Biochemist: The target is a DUF2442 domain-containing protein from Alphaproteobacteria, possibly just one domain of it.

Target: MFESVIKAKHIDGYKIWLTFDDGSAGEIDLTRSLKNRGGVFRPLRNMEYFKKFKIENDTLSWNNGADLAPEFLYEMLKKETKNKTNLTKHA

Starting antibody Fv, numbered sequentially along each chain: VH: QVQLVQSGGGLVQPGGSLRVSCAASGFNSRKSWMDWVRQAPGKGFEWVGRSRKETDGFTTEYAASVRGRFTISRHTSEDLLYLELNTVKTEDTAVYFCARLFIIYRGGGPEQVYLAIWGQGTMVTVSS VL: DIQMTQSPSSVSASVGDRVIITCRASQGINNYLAWYQQKPGRAPRLLIYDASTLESGVPSRFSGRGSGTEFTLTINSLQPEDFATYYCQQARSSPLTFGGGTKVEIK

Which site are we discussing?

Structural biologist: The target's W17 and G23 to E27 in strands, Y74, L77, K78 and E80 in helices, and M1, E3, D21 and D22 in loops. Every structure and outcome here is a computed prediction, not a laboratory measurement.

Biochemist: The starting design has no reliable pose, so no contacts can be assigned. With heavy-chain S32T/L101F/I104L, is it predicted to become less sticky?

Structural biologist: Yes, less sticky in the model, and still without a dependable pose.

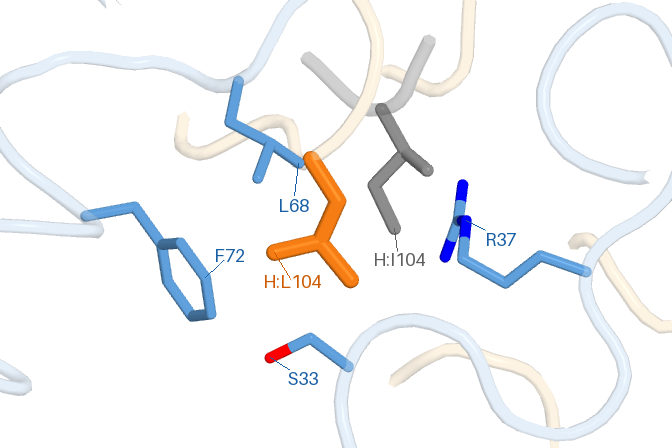
Heavy-chain I104L near target L68 and F72, old binder overlaid on the new pose, with the old side chain gray, the new orange and target residues blue. Each close-up shows one of several predicted models, with close polar atoms joined by dashes; the description keeps to bonds found in a majority of the models.

Biochemist: True or false: heavy-chain L101Y alone, in CDR-H3, is expected to outperform the start.

Structural biologist: False, it is predicted to underperform. The aromatic ring brings no settled pose.

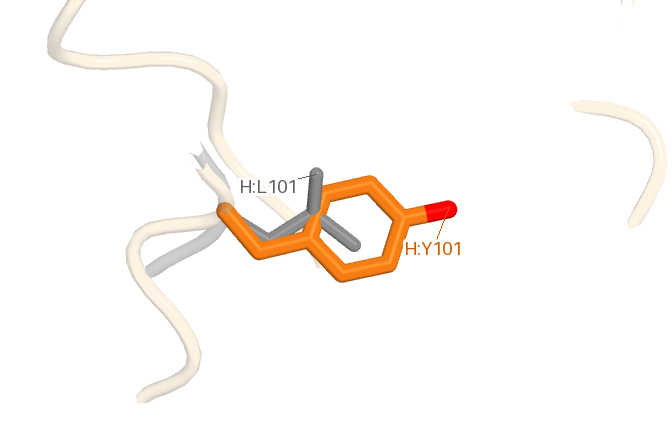
Heavy-chain L101Y, old binder overlaid on the new pose, with no target residue close enough to draw.

Biochemist: Weaker or stronger: heavy-chain K31L/L101S/Y105I?

Structural biologist: Predicted weaker than the start, with its placement still uncertain.

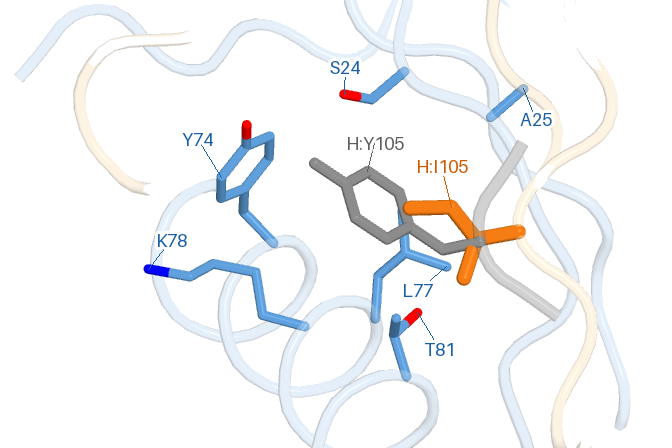
Heavy-chain Y105I with target S24, L77 and K78.

Biochemist: What happens to predicted affinity with heavy-chain D56H/L101R/Y105F?

Structural biologist: It falls, again without a trustworthy pose. Aromatic, small polar and charged replacements for L101 have all appeared in poorer variants, though only tyrosine stands alone.

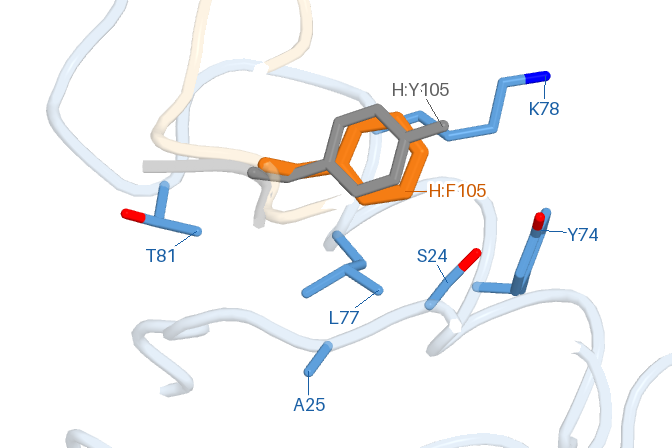
Heavy-chain Y105F with target A25, Y74 and L77.

Biochemist: Would heavy-chain F102G/Y105L/G108K lose grip?

Structural biologist: Yes, its modelled grip loosens. Two aromatic rings go, but no firm contacts explain the result.

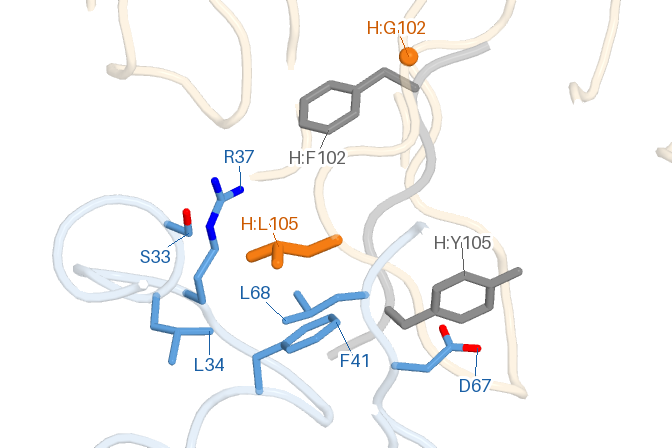
Heavy-chain Y105L and F102G near target L34, R37 and F41, old binder overlaid on the new pose.

Biochemist: Does heavy-chain G107F make the binder less sticky in the model?

Structural biologist: Yes, it is predicted less sticky than the start, and its position remains unresolved.

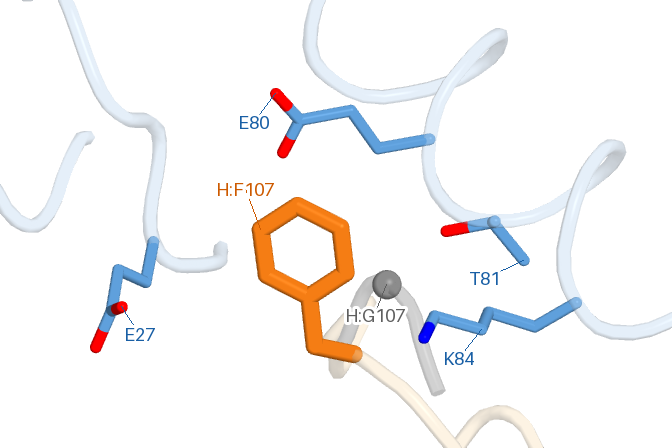
Heavy-chain G107F with target E27, E80, T81 and K84.

Biochemist: True or false: heavy-chain S32N/D56Y/I103H should beat the start.

Structural biologist: False, it is predicted to bind worse, with no credible pose to show why.

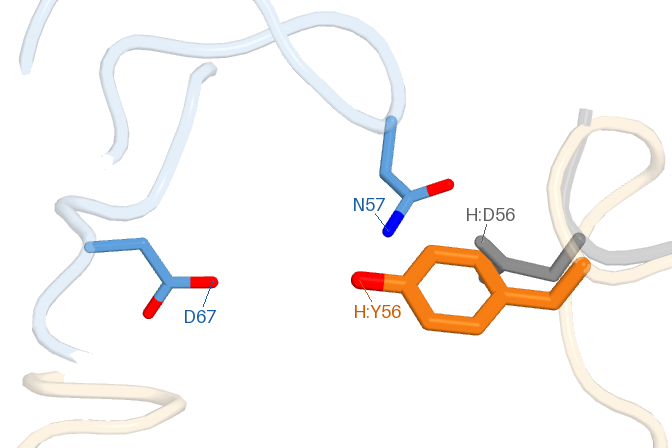
Heavy-chain D56Y near target N57 and D67, old binder overlaid on the new pose.

Biochemist: Weaker or stronger: heavy-chain G108N, in CDR-H3?

Structural biologist: Predicted far stronger, and now there is a defined pose. N108 itself makes no lasting target contact, so the effect may be indirect: replacing a flexible glycine could favor a loop shape that fits. This becomes the best design so far.

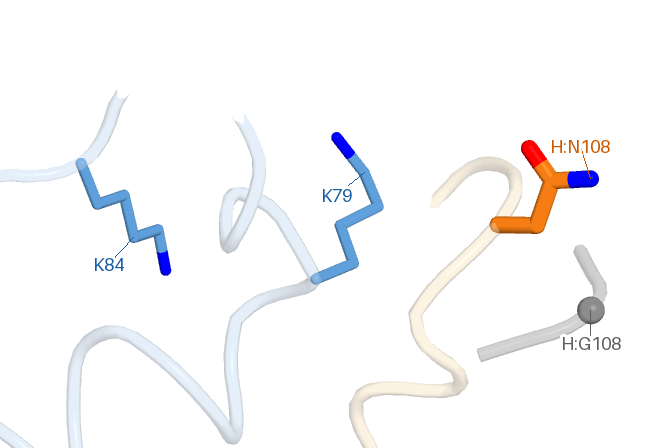
Heavy-chain G108N with target K79 and K84.

Biochemist: In that design, heavy-chain K53 forms salt bridges with target E3 and D22, rests against D22 and hydrogen-bonds to Y74. Heavy-chain D56 grazes target K78, and F102 lies against target A25. What does K53R/D56T/F102Y do to predicted affinity?

Structural biologist: It holds about steady. R53 keeps both salt bridges and the hydrogen bond, Y102 still meets A25, and T56 has no steady contact. Heavy-chain K31 gains a hydrogen bond to the target's F2 backbone. Charge at 53 and a ring at 102 survive, which probably explains the tie. These mutations are not kept.

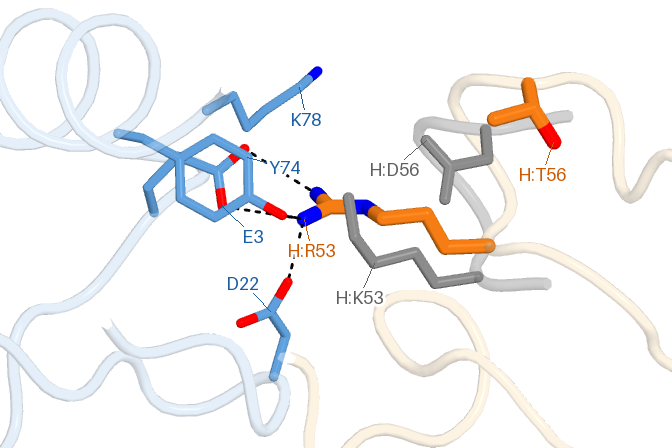
Heavy-chain K53R and D56T with target E3, D22, Y74 and K78.

Biochemist: Heavy-chain E111, in CDR-H3, has no stable target contact. Would E111P loosen the grip?

Structural biologist: No, the predicted grip tightens, and E111P is carried forward. Proline makes no steady contact either, although heavy-chain K31 gains a hydrogen bond to the target's F2 backbone. That bond also appears in the previous, tied variant, so stiffening the loop or removing a negative charge may matter more.

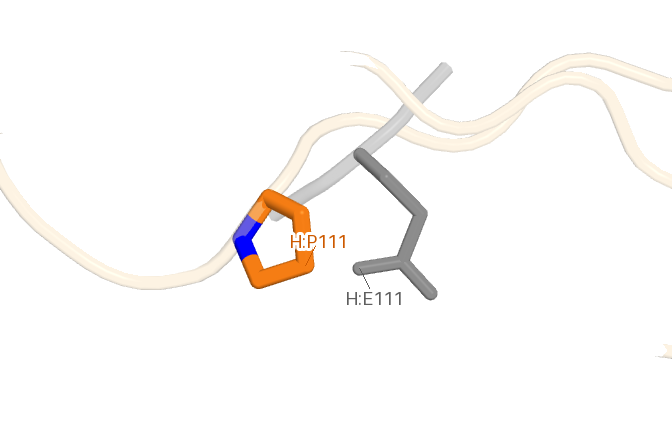
Heavy-chain E111P, with no target residue close enough to draw.

Biochemist: Heavy-chain K53 retains its contacts with target E3, D22 and Y74, and lies near the like-charged K78. Is K53R alone expected to be less sticky?

Structural biologist: No, about equally sticky in the model. Arginine keeps the D22 salt bridge and stays near K78, but trades E3 and Y74 for a hydrogen bond to target S24. Heavy-chain K31 also settles against D22. Either positive side chain seems to suit this acidic patch, and lysine stays.

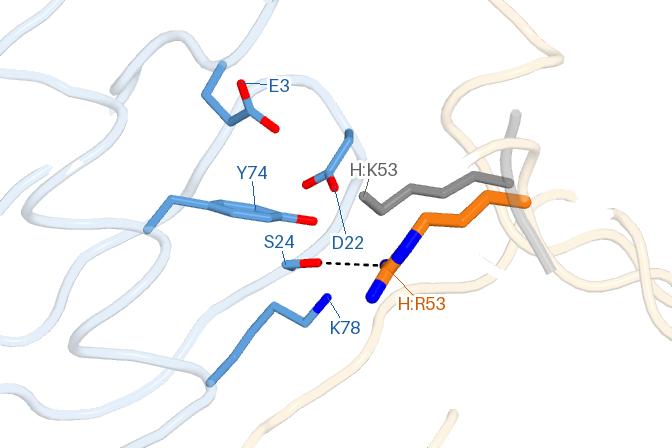
Heavy-chain K53R with target E3, D22, S24, Y74 and K78.

Biochemist: Heavy-chain W33 has no consistent contact, D56 forms a salt bridge with target K78, and G107's backbone hydrogen-bonds to target T81 and K84. True or false: W33R/D56E/G107Q would outperform the best design so far.

Structural biologist: True, it is predicted to, and all three are kept. R33, in CDR-H1, forms a salt bridge with target D22. It sits near K78, while heavy-chain K53 no longer does. E56 only brushes K78, and Q107 makes no steady contact. The new charge pair plausibly outweighs the losses, but the three mutations share the credit.

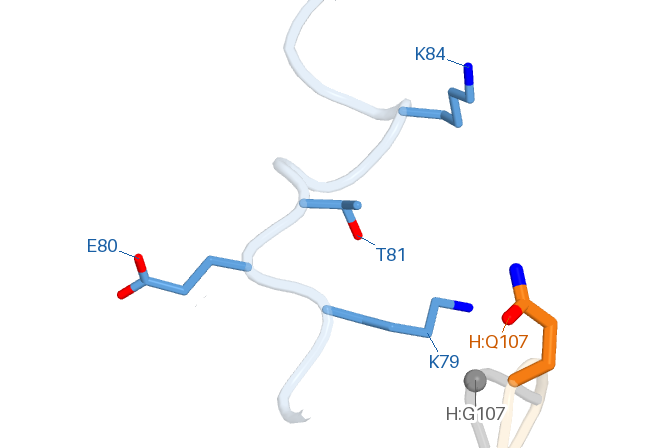
Heavy-chain G107Q with target K79, E80, T81 and K84.

Biochemist: Heavy-chain S32 just reaches target D22, F102 rests on A25, and R106 skims W17. Weaker or stronger with S32N/F102R/R106Y?

Structural biologist: Predicted far weaker, and no reliable pose remains. Putting a charge where a ring covers the target's nonpolar A25 is a plausible cause, though it is not isolated. The best design so far stands.

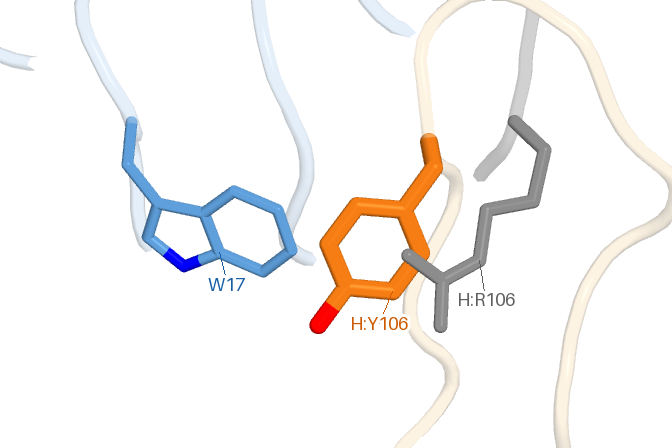
Heavy-chain R106Y near target W17, with the variant overlaid on the earlier pose.

Biochemist: Heavy-chain K31 lies against target M1 and D21, forms a salt bridge with D21 and hydrogen-bonds to the F2 backbone. Heavy-chain S32 grazes D22, while Y105 packs against target S24, L77 and K78 and pairs backbones with A25. What happens to predicted affinity with K31R/S32Q/Y105F?

Structural biologist: It rises, and all three are kept. R31 retains only the M1 contact. The longer Q32 packs against D22 and hydrogen-bonds to the D21 backbone, a bond heavy-chain R100 loses. F105 preserves the tyrosine's contacts, suggesting the hydroxyl is dispensable. Glutamine's reach may help, but it isn't tested alone. Y105F also appears in an earlier, poorer variant, so its companions and background matter.

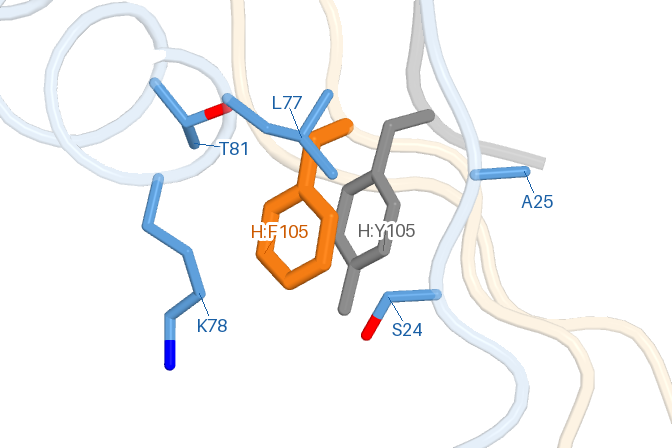
Heavy-chain Y105F with target S24, A25, L77, K78 and T81.

Biochemist: Heavy-chain R106 lightly touches target W17 and E80, while G109 and P111 have no persistent contacts. Would R106Q/G109T/P111N lose grip?

Structural biologist: Yes, the modelled grip loosens sharply and the pose becomes uncertain, so these are dropped. Such sparse contacts hardly explain it. Replacing glycine and proline may reshape CDR-H3, and both variants that lose the pose remove R106, though never alone.

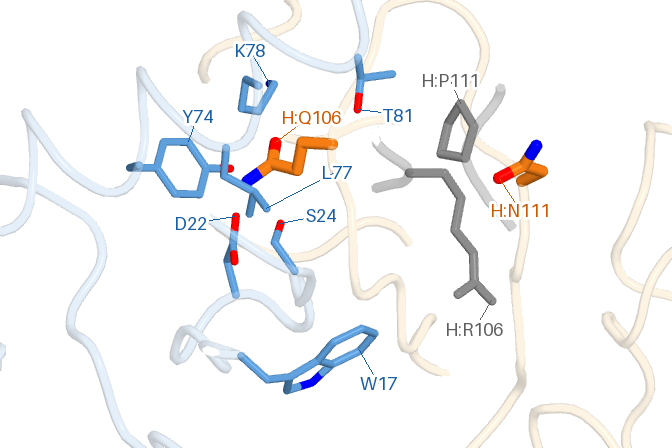
Heavy-chain R106Q and P111N near target W17, L77 and K78, with the variant overlaid on the earlier pose.

Biochemist: Heavy-chain R33 forms a salt bridge with target D22, hydrogen-bonds to S24 and Y74, and lies near K78. With R33K, is the binder predicted to be less sticky?

Structural biologist: Yes, less sticky in the model. Lysine loses all three bonds and remains near the like-charged K78, instead touching the target's terminal A91 and hydrogen-bonding to its backbone. Charge alone seems insufficient: arginine's broad guanidinium group can engage several partners at once. R33 stays.

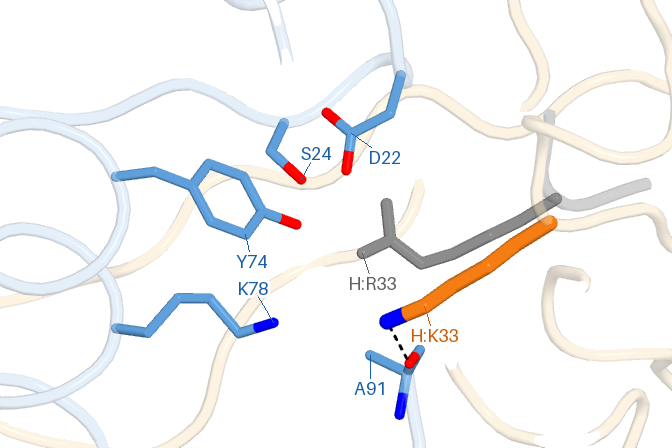
Heavy-chain R33K with target D22, S24, Y74, K78 and A91.

Biochemist: Which design is best overall?

Structural biologist: The one with heavy-chain K31R/S32Q/W33R/D56E/Y105F/G107Q/G108N/E111P and an unchanged light chain. It is predicted to bind far better than the start, with a confident interface.

Final design: VH: QVQLVQSGGGLVQPGGSLRVSCAASGFNSRRQRMDWVRQAPGKGFEWVGRSRKETEGFTTEYAASVRGRFTISRHTSEDLLYLELNTVKTEDTAVYFCARLFIIFRQNGPPQVYLAIWGQGTMVTVSS VL: DIQMTQSPSSVSASVGDRVIITCRASQGINNYLAWYQQKPGRAPRLLIYDASTLESGVPSRFSGRGSGTEFTLTINSLQPEDFATYYCQQARSSPLTFGGGTKVEIK

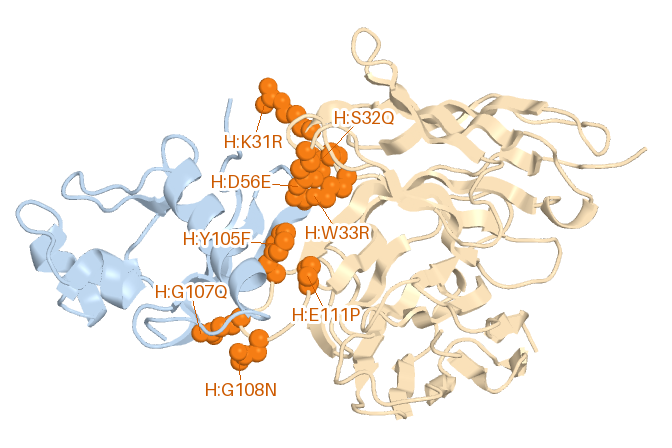
The final complex, target pale blue and binder pale orange, with side chains that differ from the start as orange spheres.

Biochemist: What does this target want from a binder?

Structural biologist: The predictions favor positive charge around its D22 and E3: arginine at heavy-chain 33, and lysine or arginine at 53. Heavy-chain Q32 meets target D21 and D22, R31 rests on M1, and E56 forms a salt bridge with K78 in the final model.

They also favor a hydrophobic CDR-H3 stretch along the target's strand. Heavy-chain F102 covers A25, I103 pairs its backbone with G23 and A25, I104 packs against W17, and F105 meets S24, L77 and K78 while also pairing with A25's backbone. Tyrosine appears tolerable at 102 and 105. Keep heavy-chain N108 and P111, which probably help through loop shape.

The predictions argue against lysine at heavy-chain 33 and, on the starting design, tyrosine at 101 or phenylalanine at 107. Less certainly, since these come in combination, they discourage charge at 102 and replacing R106 or G109.